Mutating a minibinder against a peroxiredoxin

Our target was a thioredoxin-dependent peroxiredoxin from Actinomycetes.

Its sequence: MLLYFYPAAMTPGCTTEACDFRDNLARLASLGYEVLGVSKDPIGKLCTFHERDHLSFPLLSDPDLTVHKRYGAYGEKKLYGKVHVGVIRSTFAIGADGLIELAKYNVRAKGHVESLLKTLA

The starting minibinder, 94 residues long: RPPARATRAERRELLALFERFFAAWDRVEDSGWREDPAVRRLGRRLGRLFDEGDLRIPRRERERLADLFLEALIQGDDPSEERVLGAARRYVAQ

A model of the two together, with the target as the first chain:
């Protein structure tokens, strides 16, 4: 499984990342991975996002940040003299035994899925 | 006597730092961008500019550019990068 966290549904970066996952689902499946996206958005907003961009993988609503915090996908970021507390764009590859095989924190939305495909091959 | 305002060269240097940062950042293919030597060096230089006002950047411009830069790092997309570069270009043109 590939579990990924993103800051907010229907923003440009998050849409790019979700569409890149959508467009590469067959390639990821050939490597043995299914995709699940997680954000803090309410389920209604996620349904709209899923429908608008024809996402063919599940989106999980985690509005109380319980799952985010469990994976370390929410917290303090120090970005060149600025401190920001929020969702940390991240991706986790989880094996059939439930163990994390890969953890990528602070990922950039553009180019991320192609980078994952190279890493997972 | 000493100029109170940024020179054209100082304003152009600020724009060049943003351009070099995003060019380096765009070449990193995974989550390792925080550890890339060029991204780290350019990011630290920009952070000092935001905090200290090097290149005689007025406080209002520093704060605006720093906020746009943080948003670009969070979004990780071309429109957010262009918002930073557009603001820097407008500052150069003043």
């Amino acid at each position: 499984m590939l579990l990924y966290f993103y800051p907010a549904a229907m923003t440009p970066g998050c849409t790019t990342e979700a569409c890149d996952f959508r467009d590469n689902l067959a390639r990821l499946a050939s490597l043995g991975y299914e995709v699940l996206g997680v954000s803090k958005d309410p389920i209604g907003k996620l349904c709209t996002f899923h429908e608008r961009d024809h996402l063919s993988f599940p989106l999980l609503s985690d509005p109380d940040l319980t799952v985010h915090k469990r994976y370390g996908a929410y917290g303090e970021k120090k970005l060149y003299g600025k401190v920001h507390v929020g969702v940390i764009r991240s991706t986790f590859a989880i094996g059939a035994d439930g163990l994390i095989e890969l953890a990528k924190y602070n990922v950039r939305a553009k180019g991320h899925v192609e980078s994952l495909l190279k890493t997972l091959a | 006597r000493p100029p109170a305002r940024a020179t054209r060269a100082e304003r152009r240097e600020l724009l060049a730092l943003f351009e070099r940062f995003f060019a380096a950042w765009d070449r990193v293919e995974d989550s390792g961008w925080r550890e890339d030597p060029a991204v780290r060096r350019l990011g630290r230089r920009l952070g000092r500019l935001f905090d200290e006002g090097d290149l005689r950047i007025p406080r209002r411009e520093r704060e605006r550019l720093a906020d746009l830069f943080l948003e670009a790092l969070i979004q990780g997309d071309d429109p957010s990068e262009e918002r930073v570069l557009g603001a820097a270009r407008r500052y150069v043109a003043q």

Every structure and binding outcome here was predicted on a computer, and none was measured.

Introducing p.Asp67Glu and p.Leu73Ser into the binder decreased its predicted affinity. In the binder's third helix, Asp67 had formed a salt bridge with target Lys82, and Leu73 had rested against target Leu79 and Tyr80. Small, polar serine probably covered that hydrophobic pair poorly, but the variant could not be placed reliably on the target. The starting design remained the current lead.

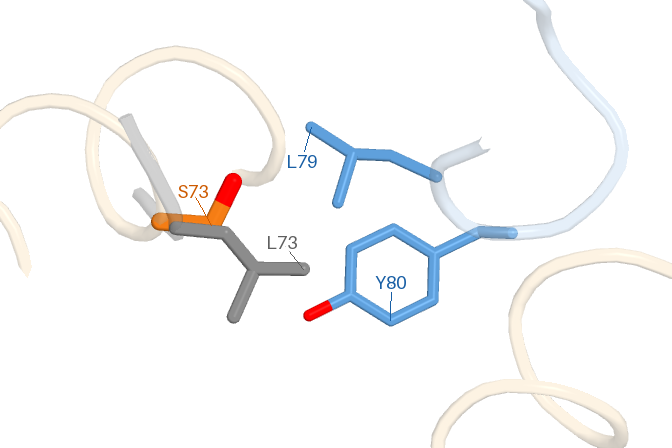
The p.Leu73Ser mutation, with the old side chain in gray, the new one in orange, and target Leu79 and Tyr80 in blue. Only one of the repeated predictions is pictured each time, with dashes for its possible hydrogen bonds; a bond that most other predictions lack is treated as absent in the text.

The bottom line on p.Glu29Ala with p.Ser31Phe was essentially unaffected binding in the model. In the loop after the binder's first helix, Glu29 had paired with target Lys118, and Ser31 had touched target Lys104. The new contacts were uncertain, although alanine cannot form a salt bridge, so that pairing seemed dispensable. Neither mutation was kept.

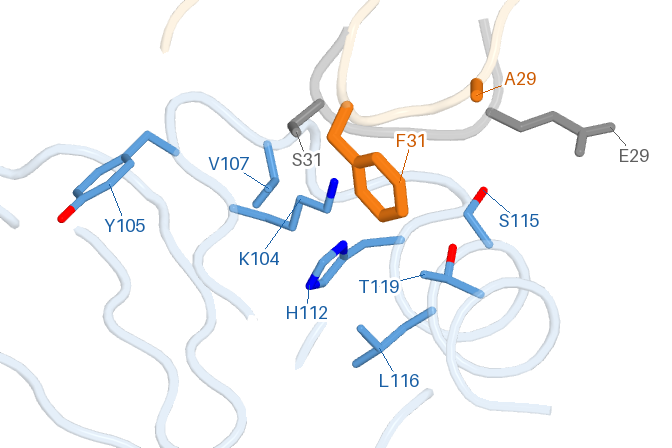
The p.Ser31Phe and p.Glu29Ala mutations, with target residues including Lys104, His112 and Ser115.

In the presence of p.Gly76Ala and p.Glu81Arg, predicted binding appeared diminished. Both binder residues had engaged target Lys110, Gly76 from a loop through a hydrogen bond between backbones, and Glu81 from the fourth helix through a salt bridge. Arginine may have repelled the lysine, or alanine may have strained the loop, but no dependable structure emerged to show either. The current lead stood.

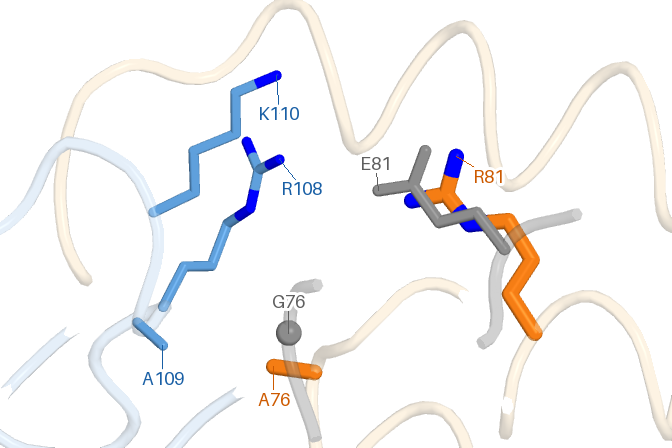
The p.Gly76Ala and p.Glu81Arg mutations, with target Arg108, Ala109 and Lys110.

Introducing p.Gln75Glu together with p.Gly76Ala lowered the computed affinity, and the pair was dropped. Binder Gln75, ending the third helix, had bonded through its backbone to target Arg89. The variant's position was unresolved. Two setbacks sharing alanine at 76 suggested a need for glycine's flexibility, though that mutation was never tried alone.

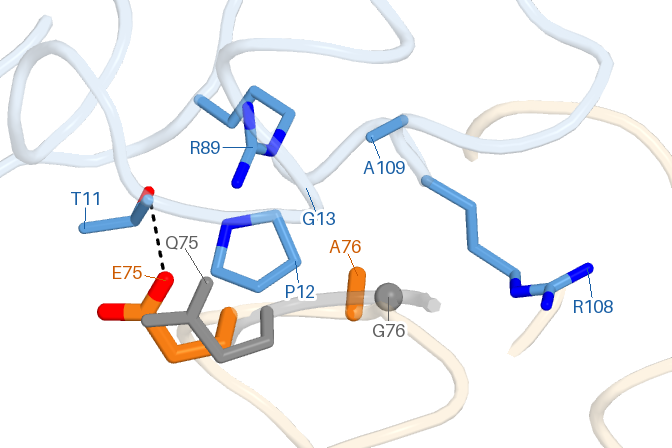
The p.Gln75Glu and p.Gly76Ala mutations, with target residues including Thr11, Gly13 and Arg89.

For p.Val28Thr with p.Asp67Gln, the verdict was about the same predicted binding. In the binder's loop, Thr28 kept valine's backbone hydrogen bond to target Arg108 and added one from its hydroxyl, while Asp30 gained contact with target Ser115. Binder Gln67 gave up the salt bridge to target Lys82. These changes may have cancelled, or each mattered little. The current lead stayed.

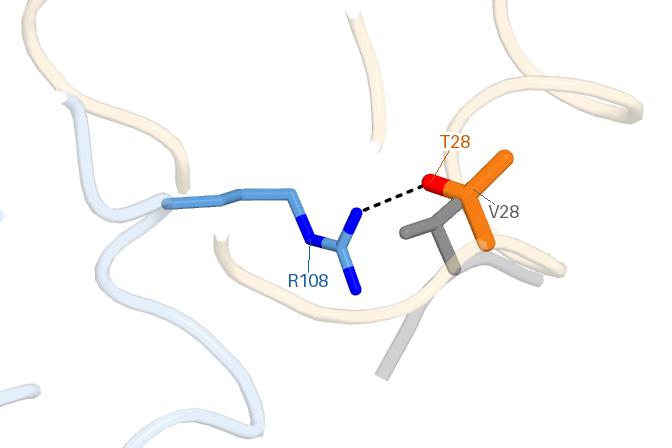
The p.Val28Thr mutation beside target Arg108.

With p.Val28Ala and p.Glu29Asp present, modelled binding appeared enhanced, and this variant became the current lead. Binder Ala28 preserved the backbone bond to target Arg108. Binder Asp29 only grazed that arginine, whereas the longer glutamate had reached target Lys118, and the bridge from binder Asp67 to target Lys82 also vanished. The contacts did not explain the gain.

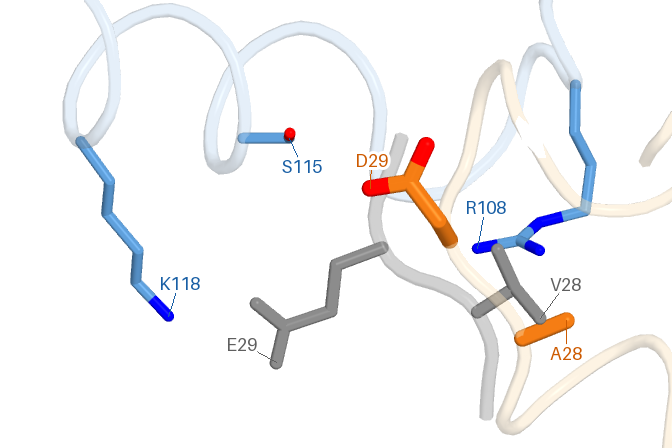
The p.Glu29Asp and p.Val28Ala mutations, with target Arg108, Ser115 and Lys118.

Introducing p.Phe21Leu and p.Gln75Met decreased the expected affinity. In the current lead, Phe21 of the first helix lay against target Tyr80, and the Gln75 side chain hydrogen-bonded to target Thr11 and the backbone of target Gly13. Leucine lacks the aromatic ring and methionine the polar amide, so either could have been responsible. The variant had no trustworthy placement and was set aside.

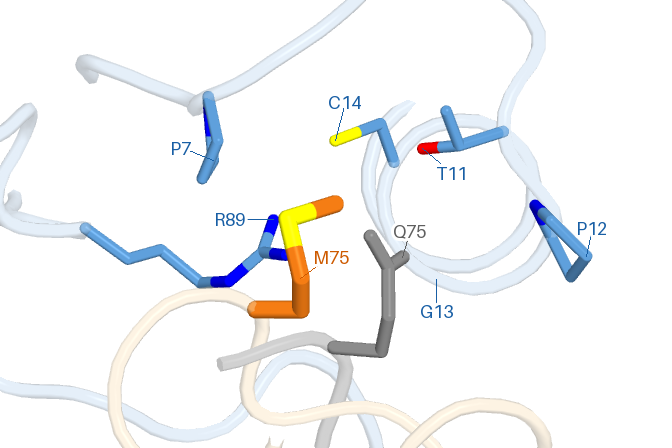
The p.Gln75Met mutation, with target residues including Thr11, Gly13 and Arg89.

The bottom line on p.Arg40Ser with p.Leu73Tyr was poorer predicted binding, so neither was retained. Binder Arg40, in the second helix, had merely brushed target Tyr80, while binder Leu73 sat against target Leu79 and Tyr80. Tyrosine may have been too bulky there, but the modelled complex was too uncertain to tell.

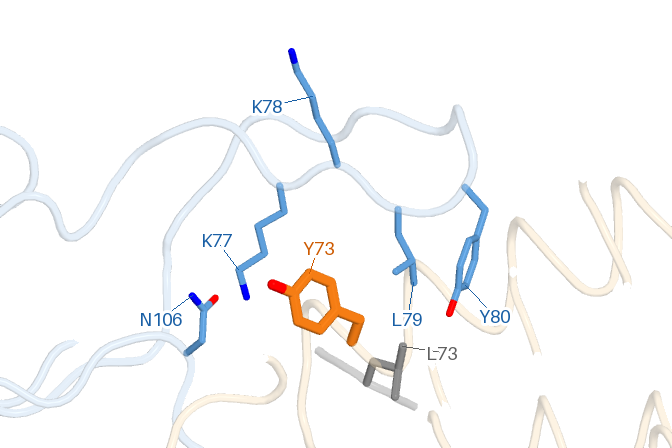
The p.Leu73Tyr mutation, with target residues including Leu79 and Tyr80.

In the presence of p.Arg34Glu and p.Asp77Arg, computed binding appeared weaker, and the current lead held. Both mutations reversed a charge in a binder loop. Arg34 had leaned on target Asn106, and Asp77 had fitted against target Pro12 and Gly13, bonding to the glycine's backbone. Arginine would plausibly be a poor substitute for that short hydrogen-bond acceptor, although the new contacts could not be established.

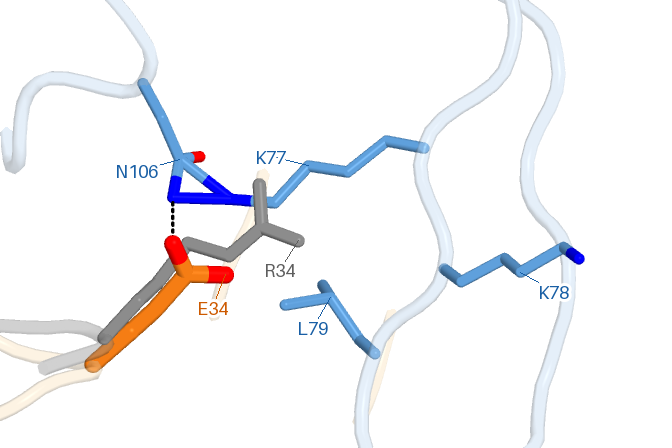
The p.Arg34Glu mutation, with target Lys77, Lys78, Leu79 and Asn106.

Introducing p.Trp25Tyr and p.Pro79Glu greatly increased the predicted affinity, and both entered the current lead. In the binder's first helix, Tyr25 lay against target Arg108 and bonded to it through the backbone, as tryptophan had. In the fourth helix, Glu79 reached target Pro12, where proline had made no lasting contact, and binder Ile74 also picked up target Pro7. Replacing a rigid proline may have let this region settle closer, but the credit belonged to the pair.

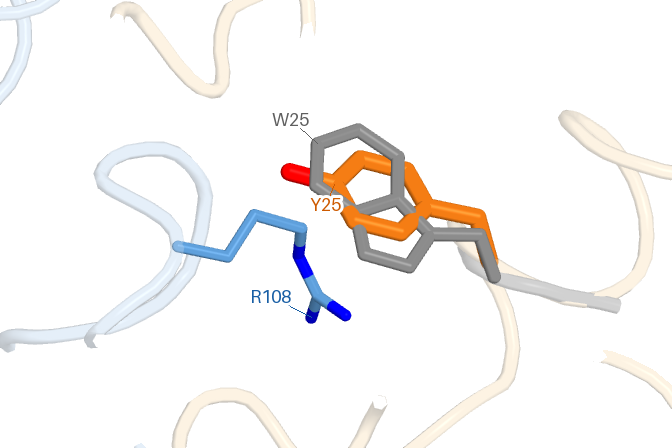
The p.Trp25Tyr mutation beside target Arg108.

For p.Asp30Ser with p.Arg34Ser, the prediction came down to poorer binding. Binder Asp30 had hydrogen-bonded to target His112 and Ser115. Serine lost those bonds while keeping the backbone link to target Arg108. Binder Ser34 hardly reached target Asn106, to which arginine had bonded. The serines were probably too short, and a new bond from binder Asp29 to target Ser115 did not rescue the variant, which was discarded.

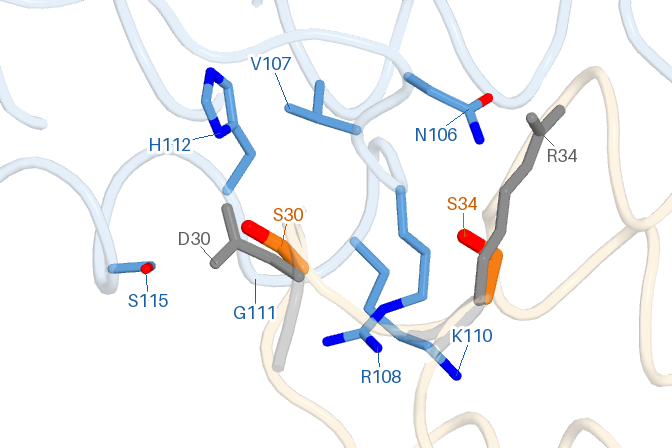
The p.Asp30Ser and p.Arg34Ser mutations, with target residues including Asn106, His112 and Ser115.

With p.Trp33Ile and p.Glu79Trp in place, modelled binding appeared sharply diminished, and neither was kept. The binder's loop residue Trp33 had donated a hydrogen bond to the backbone of target Asn106. Isoleucine has no such donor and lay against target Arg108 instead. Nearby, binder Asp30 lost its backbone bond to Arg108, and binder Arg34 its bond to Asn106. Since binder Trp79 still touched target Pro12, a disturbed loop seemed the likelier cause.

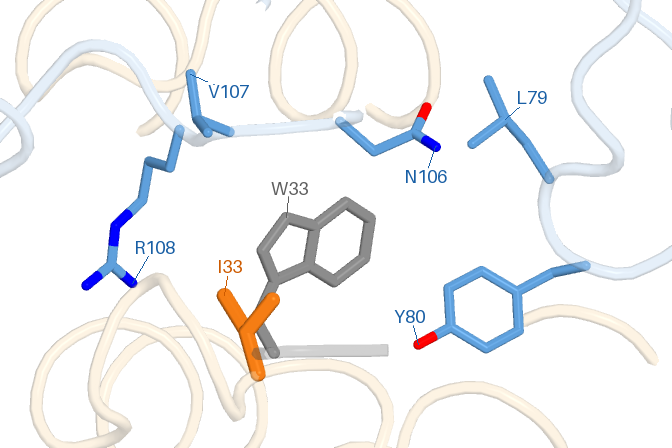
The p.Trp33Ile mutation, with target residues including Asn106 and Arg108.

Introducing p.Trp33Gln and p.Asp77Glu cut the predicted affinity severely, leaving the current lead in place. No convincing complex emerged. Glutamine can donate a hydrogen bond, as binder Trp33 did to target Asn106, but lacks the broad ring, and glutamate may have been too long for the spot against target Pro12 and Gly13. Their effects could not be separated.

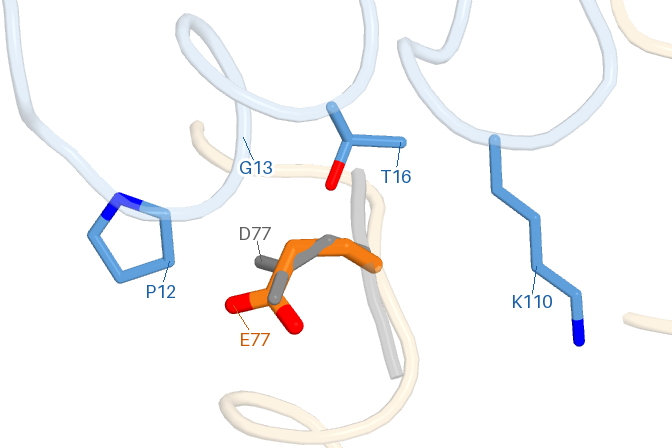
The p.Asp77Glu mutation, with target Pro12, Gly13, Thr16 and Lys110.

The bottom line on p.Asp78Gln with p.Arg83Trp was little change in computed binding. In the binder's fourth helix, Gln78 replaced a salt bridge to target Lys110 with a hydrogen bond, and Trp83 lost arginine's faint touch on target Pro12. A neutral partner for the lysine seemed tolerable at 78, perhaps because other binder acids lay nearby. The variant was not adopted.

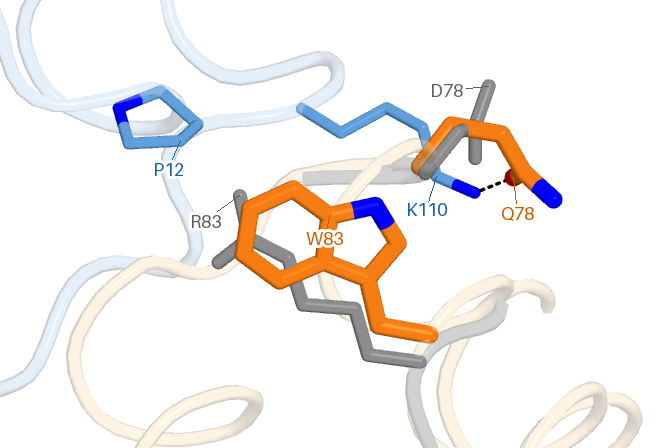
The p.Asp78Gln and p.Arg83Trp mutations, with target Pro12 and Lys110.

In the presence of p.Tyr25Ala and p.Arg83Leu, predicted binding appeared greatly diminished, and the current lead stayed. Binder Ala25 kept its backbone bond to target Arg108 but had no ring to lay against it, and binder Ala28 and Asp30 lost their backbone bonds to that arginine. Binder Leu83 made no stable contact, but neither had the tolerated tryptophan, so the missing ring was the stronger suspect.

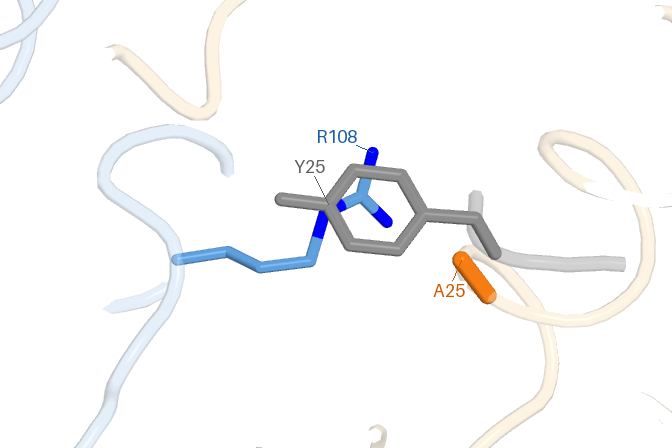
The p.Tyr25Ala mutation beside target Arg108.

Introducing p.Ala28Leu and p.Phe69Tyr strongly decreased the modelled affinity, and both were dropped. Binder Leu28 retained the backbone bond to target Arg108, and Tyr69, in the third helix, met target Tyr80 as phenylalanine had. Target Lys104 traded its contact with binder Ser31 for a salt bridge to binder Asp30. Both side chains had grown, but these contacts did not account for so large a loss.

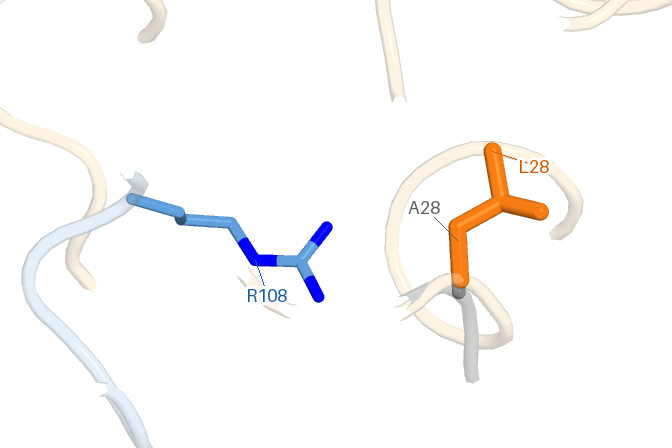
The p.Ala28Leu mutation beside target Arg108.

The verdict on p.Asp30Tyr with p.Gly47Glu was far poorer predicted binding, so the current lead stood. Binder Asp30 had tied together target Arg108, His112 and Ser115, while Gly47, in the binder's second helix, only skimmed target Tyr80. Tyrosine may have broken that polar network, or glutamate may have crowded Tyr80. The model settled on no clear arrangement.

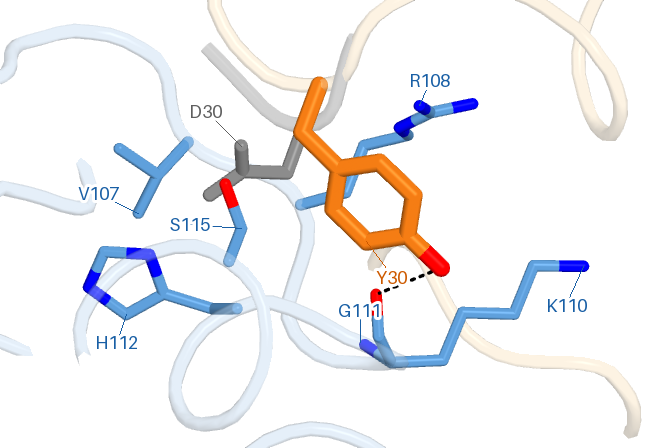
The p.Asp30Tyr mutation, with target residues including Arg108, His112 and Ser115.

With p.Leu73Phe and p.Gly76Asp present, computed binding appeared much weaker, and neither was carried forward. Binder Phe73 still covered target Leu79 and Tyr80. Binder Asp76 exchanged glycine's backbone bond to target Lys110 for contact with target Arg108 and a bond to the backbone of target Ala109. The bridge from binder Asp26 to Lys110 disappeared too, as did the bond from binder Gln75 to target Thr11. A side chain at 76 may have displaced its neighbours, though phenylalanine could have contributed.

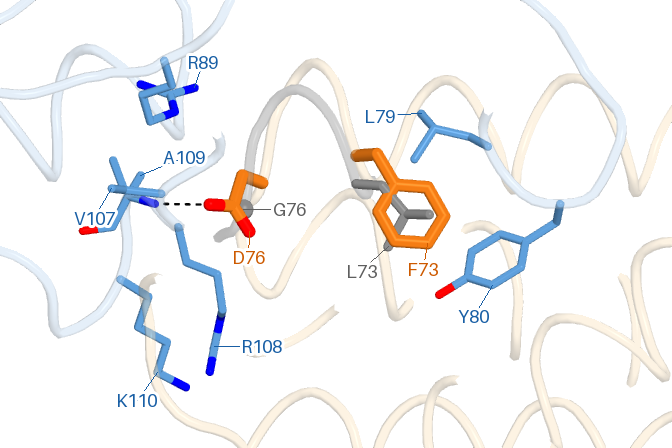
The p.Gly76Asp and p.Leu73Phe mutations, with target residues including Leu79, Tyr80, Ala109 and Lys110.

Introducing p.Leu70Tyr and p.Ile74Glu increased the predicted affinity, making this variant the current lead. In the binder's third helix, position 70 moved from target Leu79 and His84 to target Tyr80 and Lys82. Position 74 left target Pro7 and His84 for a salt bridge with target Lys77, keeping its backbone bond to target Arg89. Binder Trp33, Arg34 and Val39 gained contacts with target Leu79, Lys78 and Tyr80, respectively, while binder Leu73 lost Tyr80. Together, a ring and an acid apparently suited this lysine-rich stretch of the target.

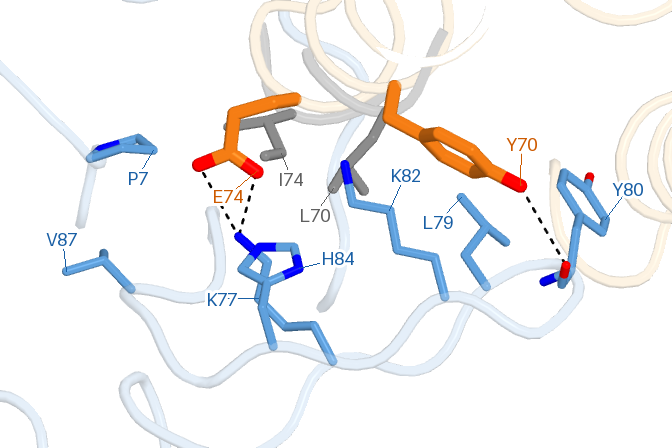
The p.Ile74Glu and p.Leu70Tyr mutations, with target residues including Lys77, Tyr80 and Lys82.

That variant was the best overall and was predicted to bind far better than the start. It carried p.Trp25Tyr, p.Val28Ala, p.Glu29Asp, p.Leu70Tyr, p.Ile74Glu and p.Pro79Glu.

Its sequence: RPPARATRAERRELLALFERFFAAYDRADDSGWREDPAVRRLGRRLGRLFDEGDLRIPRRERERLADLFYEALEQGDDESEERVLGAARRYVAQ

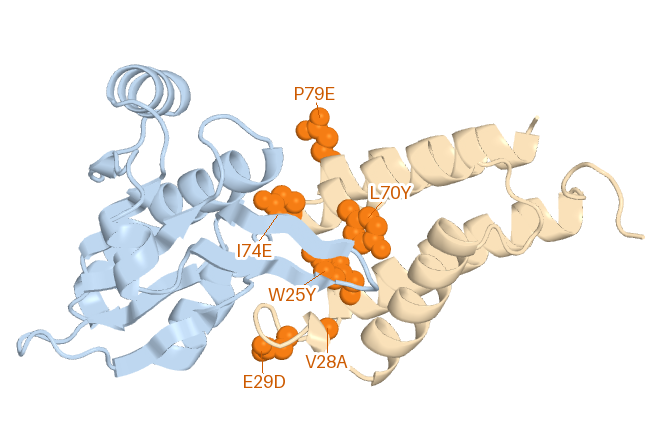
The whole final complex, with the target pale blue, the binder pale orange, and side chains that differ from the start as orange spheres.

So what did this target want? Mutations came in pairs, so the lessons for single positions were inferences. Along target Asn106 to Ser115, the predictions favored a binder with an aromatic ring at 25 against Arg108, a small residue at 28, aspartate at 30 for His112 and Ser115, and tryptophan at 33 and arginine at 34 for Asn106. For target Lys110, they favored glycine at 76 and acids at 26, 78 and 81, with glutamine tolerated at 78.

Around target Leu79 and Tyr80, they favored binder Phe21, Phe69, Tyr70 and Leu73, with Glu74 facing target Lys77. Beside target Thr11 to Gly13, they favored the polar binder residues Gln75 and Asp77. Binder Glu79 arrived with the largest gain, although it held no steady contact in the final complex.

The predictions went against variants that added a side chain at binder position 76, replaced Leu73 or Asp30, removed the ring at 25 or 33, or reversed charges at the interface. Salt bridges to target Lys82 and Lys118 appeared expendable.